An antibody Fv against a Brevibacillus DUF1292 domain-containing protein

A leucine at the very end of the target chain is the most distinctive residue of this site. The target is a DUF1292 domain-containing protein from Brevibacillus, possibly just one domain of it, and the starting antibody holds that leucine between its heavy chain (HC) and light chain (LC). All structures and outcomes here come from a predictive model, not from measurement, and real binding may differ.

Target sequence: MKFYELHDPYYALIKAPDKNEAIKVYTEHVADDDGTLHEEIREVDRDYALVSFSKGSTEDNEKVPIKEILDDFTKDGSAVLLISRELL

Starting Fv: VH: DVQLQESGPGLVKPSQSLSLTCTVTGYSDTSYNYYNWIRQFPGNKLEWMGYIDSYGGTRYNPSLKSRISITRDTSKNQFFLQLNSVTTEDTATYYCAIANPKVKYWGQGTLVTVSA VL: DIVLTQSPTIMSVSPGEKVTLTCSASSSVSTSDLYWYQQKPGSSPKVWIYSTSNLASGVPARFSGSGSGTSYSLTISSMEAEDAASYFCLQTSSFPLTFGGGTKLELK

The predicted pose of the binder on its target:
């Protein structure tokens, strides 16, 4: 599995096997493709993705257990790991 | 079509706990969402109560922090509100809502009355 | 907490008149984080304007939103009967998320 970031129109960190699947996941769950996603998508390394994901847990409450973070991060299949904070 | 449906007791006695379920249908649980509870008091004032995200991260209104718990059952596409030690001031219409950059969905609301 | 003040609580407007609803914040709100919700009696709130100026799907073009910092507004260019509702602003810049007290817009 590889890890990708997109920033426009909304931020997302995505786990996917390749760039094409990452764009598919983004357009299904985050925002429609405005024709720029192929140019804007950036692969990031696993350590960066894991640290970013672990920091994305809530900061007002007790931390999510490390085991749960790792289980979610390593779960099979493509997923949106982080998303722009459109809260409500 | 997407539906959120609040369910639970409409009447709760003071000092007891209020428990509500939001059941989500017609929406894929594979996206990243914020799962919110909002309440509306008599007189129409709205209060955000808190959320849980797709990875179990929670954030609560500080005014409720010692009394509130929000949880999810991902296998059933449901999320839950528990509010402990209620008083008559907790009488309100309770809404569940899902939000992300692509969507904003609200349930129809359920009236909960706290009365002796 | 960021307090959002909407005044007046009730506004009565004749058909065809221009309407301006205001939302004043106790501290600065990012324009990406200011929303307007419409609520009709017996219904849940619906997002009406997001990120200050973007109309939600199905919102008539007579609606617009503007503002920055601590001063935001929703404008209806020409009042229609179906626009009679309560309108709430929401900020998501700072926790807790807070709504304004609302303005009930009535047809005169």
């Amino acid at each position: 599995m590889k890890f990708y970031e997109l920033h426009d129109p909304y931020y997302a960190l995505i786990k996917a096997p390749d760039k094409n699947e990452a764009i598919k996941v983004y357009t299904e769950h985050v925002a429609d493709d405005d024709g720029t996603l192929h140019e804007e998508i950036r692969e990031v390394d696993r350590d960066y993705a894991l640290v970013s994901f672990s920091k994305g847990s809530t900061e007002d409450n007790e931390k999510v257990p490390i085991k749960e973070i790792l289980d979610d991060f390593t779960k099979d299949g493509s997923a949106v790991l982080l998303i722009s904070r459109e809260l409500l | 079509d997407v539906q959120l449906q609040e369910s639970g007791p409409g009447l709760v006695k003071p000092s007891q706990s209020l428990s509500l379920t939001c059941t989500v249908t017609g929406y894929s649980d594979t996206s990243y969402n914020y799962y919110n509870w909002i309440r509306q008091f008599p007189g129409n004032k709205l209060e955000w109560m808190g959320y849980i995200d797709s990875y179990g991260g929670t954030r609560y209104n500080p005014s409720l922090k010692s009394r509130i718990s929000i949880t999810r059952d991902t296998s059933k596409n449901q999320f839950f509100l528990q509010l402990n030690s209620v008083t008559t001031e907790d009488t309100a219409t309770y809404y569940c809502a899902i939000a992300n950059p692509k969507v904003k969905y609200w349930g129809q609301g359920t009236l909960v009355t706290v009365s002796a | 907490d960021i307090v959002l003040t909407q005044s007046p609580t009730i506004m009565s407007v004749s058909p065809g008149e221009k309407v301006t609803l205001t939302c004043s914040a106790s501290s600065s709100v990012s324009t990406s984080d200011l929303y307007w919700y419409q609520q009709k009696p017996g219904s849940s709130p619906k997002v009406w304007i997001y990120s200050t100026s973007n109309l939600a799907s199905g919102v008539p073009a007579r609606f617009s939103g503007s503002g920055s910092g601590t001063s935001y507004s929703l404008t209806i260019s020409s009042m229609e009967a179906e626009d009679a509702a309560s309108y709430f602003c929401l900020q998501t810049s700072s926790f807790p998320l807070t709504f304004g007290g609302g303005t009930k817009l009535e047809l005169k």

Numbering runs sequentially along each chain, and residues without an HC or LC label belong to the target. The terminal leucine, L88, ends a tail that includes E86 and L87. The site also takes in the preceding strand, V80 to I83, a helix bearing H29, and a loop around D60. Each variant is built on, and compared with, the best design so far, called the reference.

The first variant combines HC Y51T and LC L97N. HC Y51 rests against L87, and LC L97 against both L87 and L88. The pair is predicted to bind far worse, and no reliable binding mode emerges. Smaller, polar side chains probably leave the two leucines poorly covered, though the mutations cannot be judged separately.

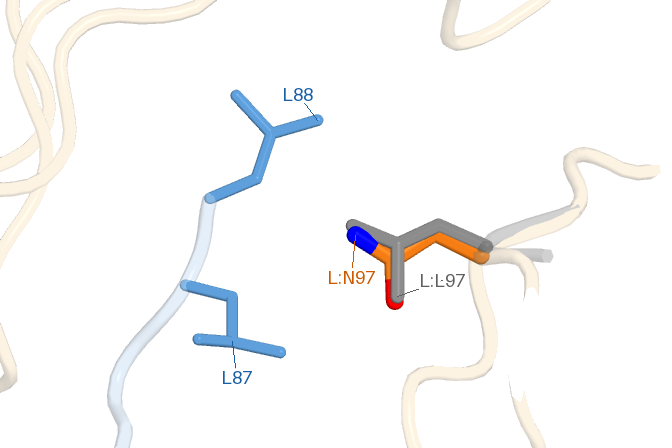
LC L97N is overlaid on the reference pose near L87 and L88, with the old side chain gray, the new one orange and target residues blue. Here and below, any dashes link polar atoms that lie close in one sampled model; the text goes by what most predictions agree on, which may be fewer bonds.

HC Y34R and HC N100G replace a tyrosine lying against E86 and L87 and an asparagine that only grazes H29, I83 and E86. Together they are computed to be strongly unfavorable, and the model cannot place the antibody with confidence. Arginine may be a poor substitute for a ring beside L87, or glycine may loosen CDR-H3.

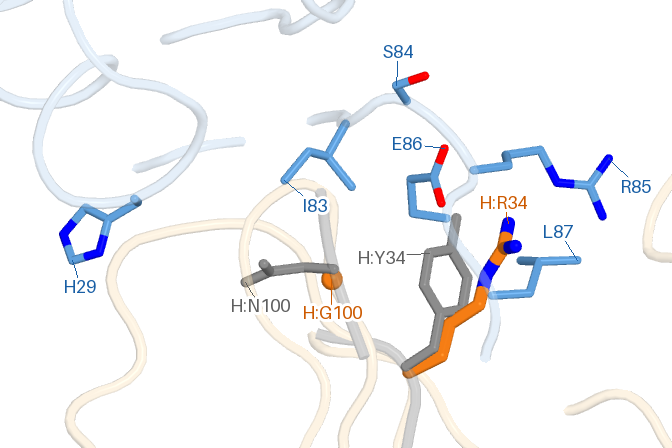
HC Y34R and HC N100G are overlaid on the reference pose near H29, I83, E86 and L87.

HC A99G removes just a methyl group, one that touches L88. This is predicted to diminish binding sharply, leaving no dependable pose. The methyl likely forms part of the pocket wall, and glycine may also make the base of CDR-H3 too flexible.

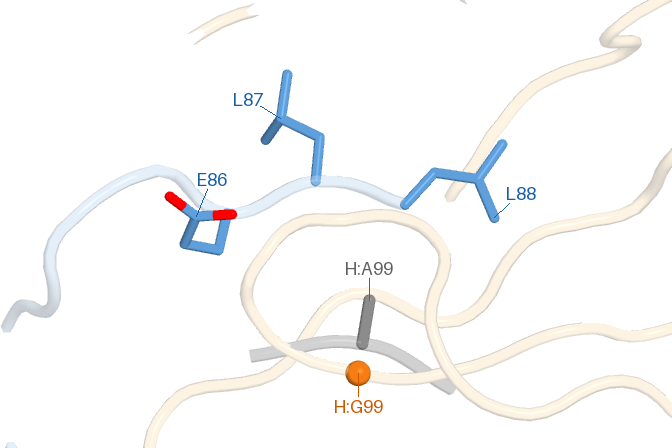
HC A99G is overlaid on the reference pose beside E86, L87 and L88.

Next come HC S31A, at a serine touching H29, and LC S51R, at a serine with no consistent target contact. The variant is predicted to bind better, and both mutations enter the reference. HC A31 keeps the H29 contact, LC R51 reaches Y10, and LC Y35 now packs against E86 as well as hydrogen bonding to it. Arginine's reach is a plausible source of the gain, but the alanine may contribute too.

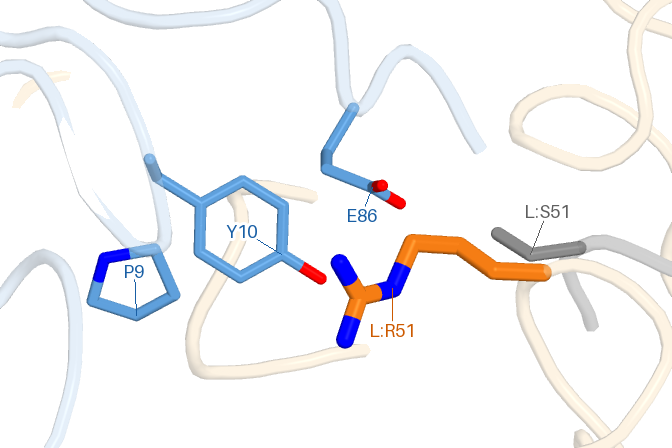
LC S51R is shown with P9, Y10 and E86.

HC Y55M is paired with HC N100T. The tyrosine lies against F53, D72 and L81 and hydrogen bonds to the V80 backbone, while the asparagine, in this reference, bonds to the H29 backbone. The combination is predicted to be very harmful. Methionine finds no stable partner, threonine only brushes E86, and CDR-H1 loses contacts with H29 and L81. Giving up those backbone hydrogen bonds may let this side of the antibody slip.

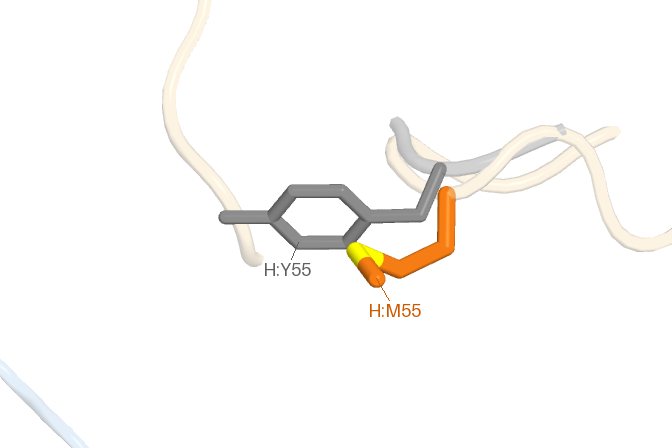
HC Y55M is shown with the old binder laid onto the new pose, with no target residue close enough to draw.

Two lysines arrive with HC R59K and LC S93K. The arginine contacts D60, whereas the serine has no regular partner. Binding is predicted to be much worse. Neither lysine engages the target steadily, HC Y32 loses V80 and L81, and HC Y55 loses L81. Keeping a positive charge at HC 59 does not preserve its contact here, although either mutation could be behind the wider disruption.

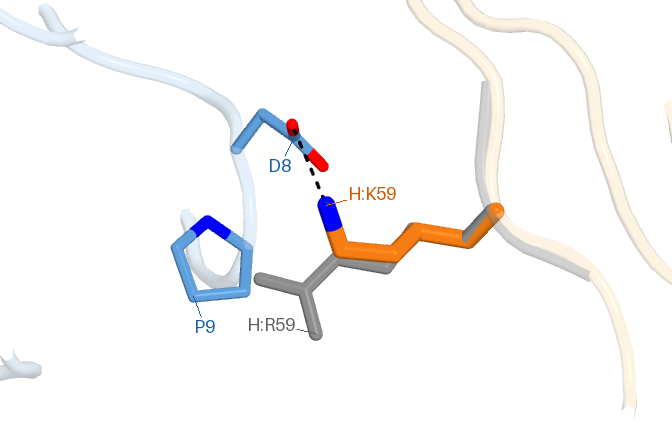
HC R59K is shown near D8 and P9, with the old binder laid onto the new pose.

HC D53Y and HC A97Y put tyrosines in place of an aspartate with no lasting contact and an alanine at the fringe of L88. The result is computed to be highly unfavorable. HC Y53 hydrogen bonds to the S57 backbone and HC Y97 meets L88, but HC W106 and LC F99 both lose that leucine. The new ring may keep L88 from its usual seat, so added contacts come at the expense of established ones.

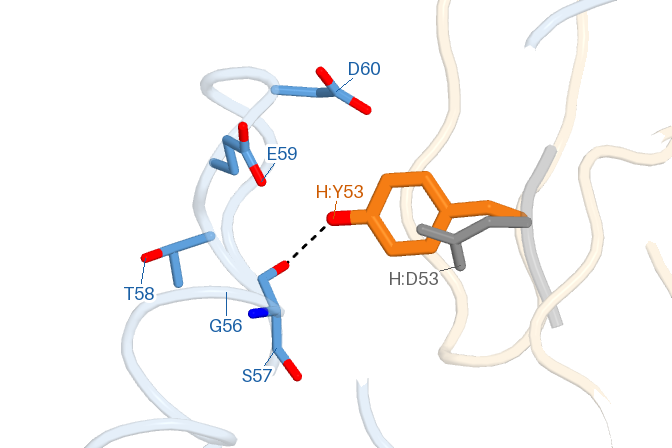
HC D53Y is shown beside the target loop from G56 to D60.

HC Y55P changes, on its own, the tyrosine that contacts F53, D72, L81 and the V80 backbone. A large loss of binding is predicted. Proline touches F53 and S57 but keeps neither the L81 contact nor the hydrogen bond. Like methionine, it lacks an aromatic ring and a hydroxyl, which suggests that this position needs both tyrosine's broad face and its polar tip.

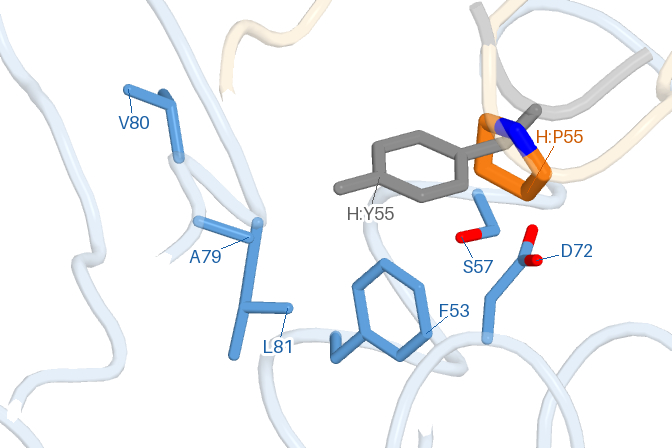
HC Y55P is shown with F53, S57, D72, V80 and L81.

HC Y34F takes the hydroxyl off a ring that sits against L87. This is predicted to boost binding, and the mutation is carried forward. The phenylalanine contacts R85 and E86 as well as L87. The hydroxyl had no evident hydrogen bond to the target, so removing it may let the ring settle against the tail without burying an unsatisfied polar group.

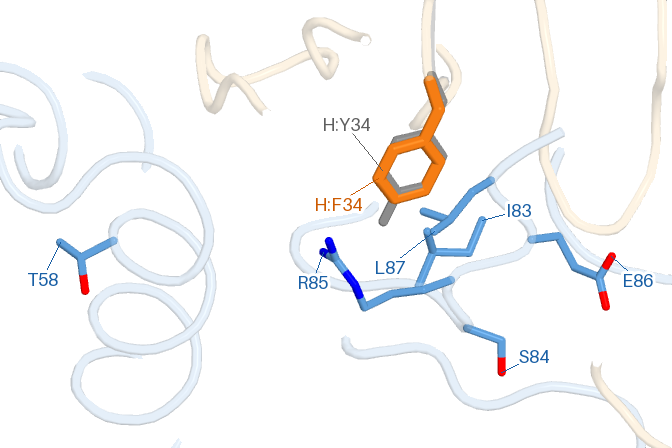
HC Y34F is shown with I83, R85, E86 and L87.

HC T58K lengthens a residue that only skims D60 and N61. It is predicted to be harmless but no help, and the reference stands. The lysine does form a salt bridge with E62. An ion pair at the edge of an interface may earn little more than it costs in lost hydration and mobility.

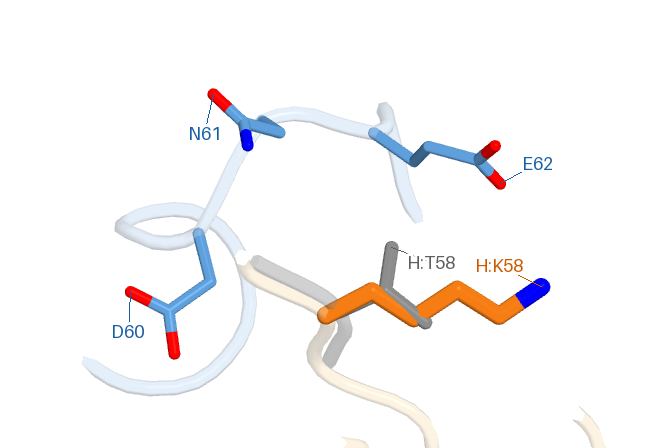
HC T58K is shown with D60, N61 and E62.

HC N36Y comes with HC K102V. The asparagine hydrogen bonds to the L87 backbone and touches L88. The lysine bonds to the T27 backbone, lies along H29 and V30, and forms a salt bridge with D32. Changing both is predicted to be severely harmful, and no credible pose remains. Tyrosine could crowd the tail, and valine can supply neither of lysine's polar interactions.

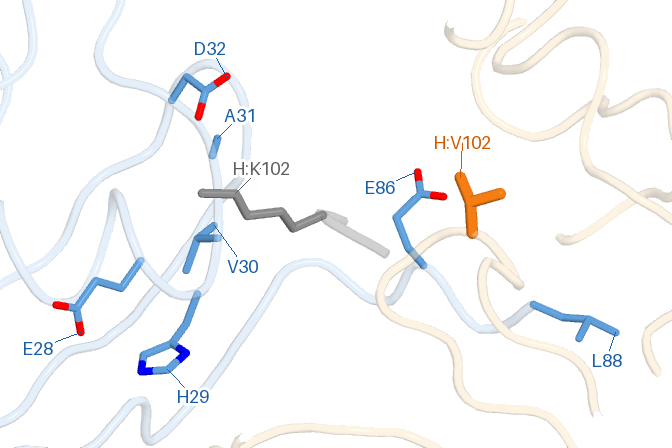
HC K102V is overlaid on the reference pose near H29, V30 and D32.

HC N33Y and LC S93T alter two residues that make no steady contact with the target. The pair is computed to be favorable, and both join the reference. Neither new side chain makes steady contact either, so the contacts do not explain the gain. An effect on loop shape is possible.

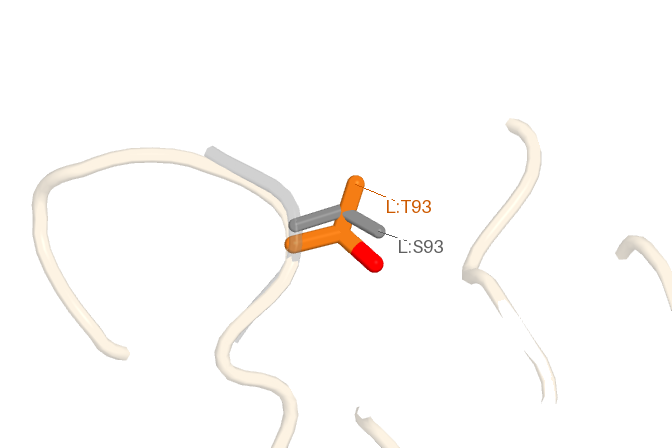
LC S93T is shown, with no target residue close enough to draw.

With HC K102W and LC F95P, the lysine spanning T27, H29, V30 and D32 changes along with a phenylalanine that covers L87. This variant is predicted to bind far worse, and its placement is uncertain. Tryptophan, like valine, cannot pair with D32, while proline removes an aromatic face from L87. Either loss could be responsible.

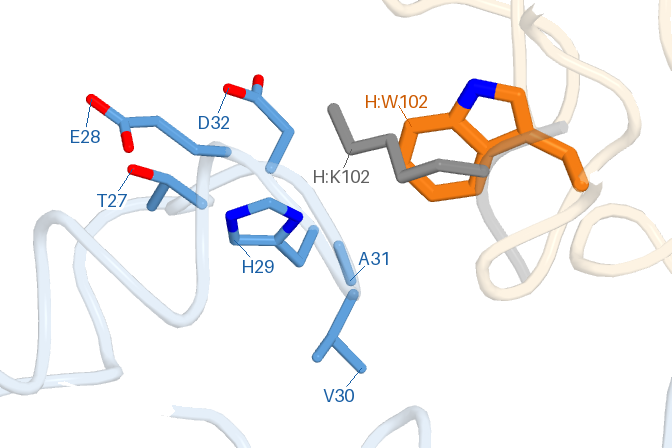
HC K102W is shown with T27, H29, V30 and D32.

LC Y50L replaces a framework tyrosine in glancing contact with Y10. Predicted binding is essentially unchanged, so the reference is kept. The leucine has no regular target partner, implying that the original touch contributes little.

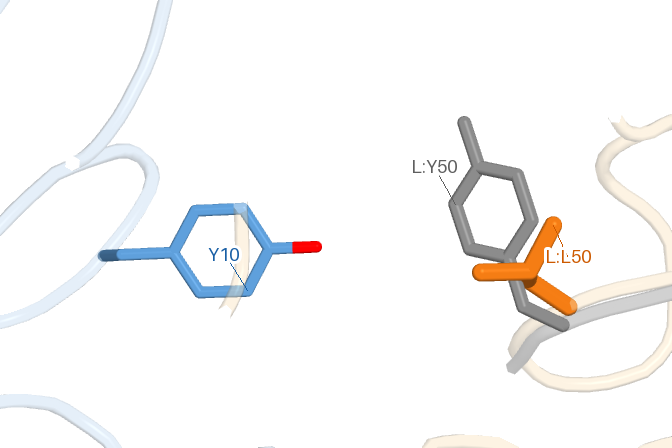
LC Y50L is shown near Y10.

HC A99L and LC L90V enlarge one residue that packs against L88 and shrink another. The exchange is predicted to diminish binding greatly. HC L99 only grazes L88, LC V90 loses it, and HC N36 gives up both L88 and its bond to the L87 backbone. The tail appears to shift, with L88 now meeting HC F34 and HC Y51, and L87 meeting LC T92. Taken with the glycine result, this suggests that alanine is about the size that fits at HC 99, though LC L90V may share the blame.

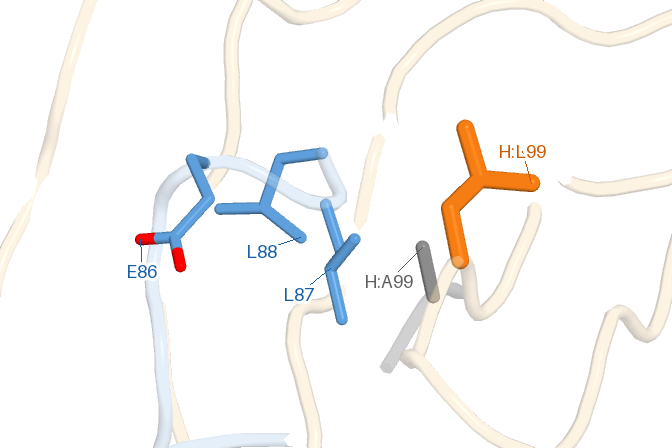
HC A99L is shown with E86, L87 and L88.

HC T58H revisits the threonine, which in the current reference touches E62. The effect is computed to be neutral, and the threonine stays. The histidine's backbone hydrogen bonds to N61, and HC K104 adds packing against E86. As with lysine, different contacts bring no clear benefit, consistent with a tolerant rim position.

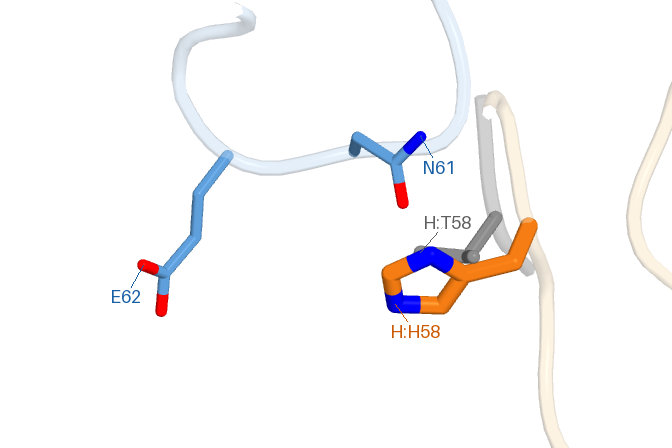
HC T58H is shown with N61 and E62.

HC A31S and LC R51S restore the starting serines where alanine touches H29 and arginine touches Y10. The reversal is predicted to bind worse, so it is not kept. HC S31 still meets H29, but the contact from LC 51 to Y10 disappears, as does the packing of LC Y35 on E86. This mirrors the earlier gain and supports the pair, still without separating its members.

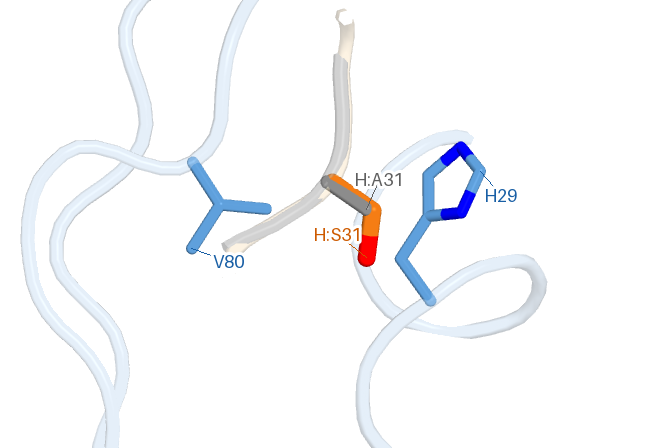
HC A31S is shown with H29 and V80.

HC S28H enlarges a serine that just reaches H29. It is predicted to be harmless, with no real gain, and the reference holds. The histidine packs against H29, but a contact this peripheral probably adds little.

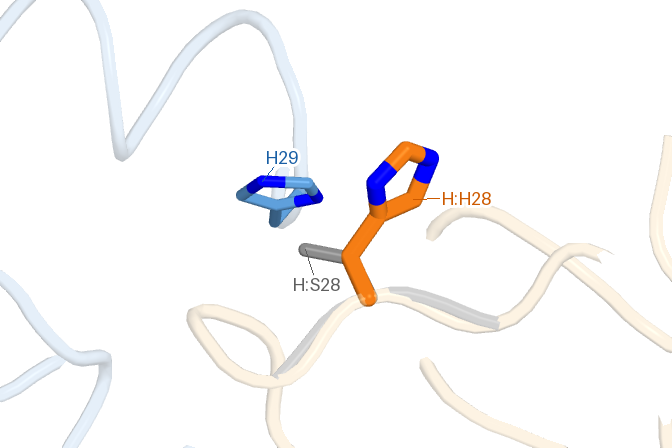
HC S28H is shown beside H29.

The best design overall carries HC S31A, HC N33Y, HC Y34F, LC S51R and LC S93T. It is predicted to bind far better than the start, and its interface is modelled with confidence.

Final Fv: VH: DVQLQESGPGLVKPSQSLSLTCTVTGYSDTAYYFYNWIRQFPGNKLEWMGYIDSYGGTRYNPSLKSRISITRDTSKNQFFLQLNSVTTEDTATYYCAIANPKVKYWGQGTLVTVSA VL: DIVLTQSPTIMSVSPGEKVTLTCSASSSVSTSDLYWYQQKPGSSPKVWIYRTSNLASGVPARFSGSGSGTSYSLTISSMEAEDAASYFCLQTTSFPLTFGGGTKLELK

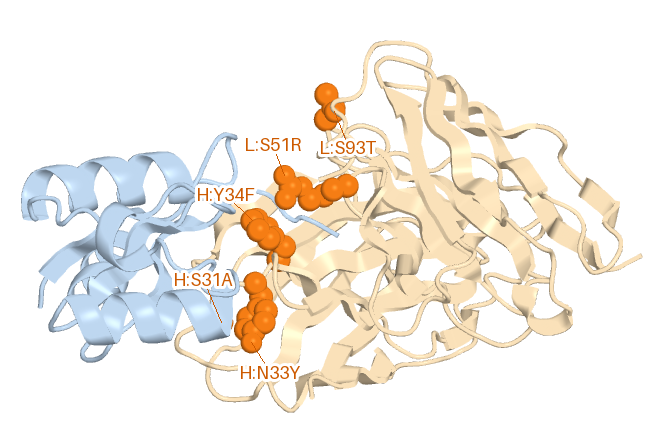
The final complex is shown with the target pale blue, the binder pale orange and the side chains that differ from the start as orange spheres.

Above all, the predictions favor a snug, mostly nonpolar pocket for the target's terminal leucines. L88 is enclosed by HC I38, HC A99, HC W106, LC L90, LC L97 and LC F99, while L87 lies against HC F34, HC Y51, LC F95 and LC L97. Alanine suits HC 99, and phenylalanine is preferred to tyrosine at HC 34. Polar groups serve the tail where they have partners: HC N36 and LC Y37 bond to its backbone, and HC K104 and LC Y35 to E86.

Outside that pocket, the favored design keeps tyrosines at HC 32 and HC 55 against the V80 to I83 strand, a long cationic side chain at HC 102 for D32, and arginine at HC 59 for D60. It also pairs HC A31, beside H29, with LC R51, reaching Y10. Much of this rests on double mutations, and the evidence for individual side chains is firmest at HC 34, HC 55 and HC 99.

The predictions argue against hollowing out or overfilling the leucine pocket, making its lining polar, or giving up hydrogen bonds to the target backbone. The rim positions HC 28, HC 58 and LC 50 tolerate the changes tried, but those changes bring no expected gain in binding.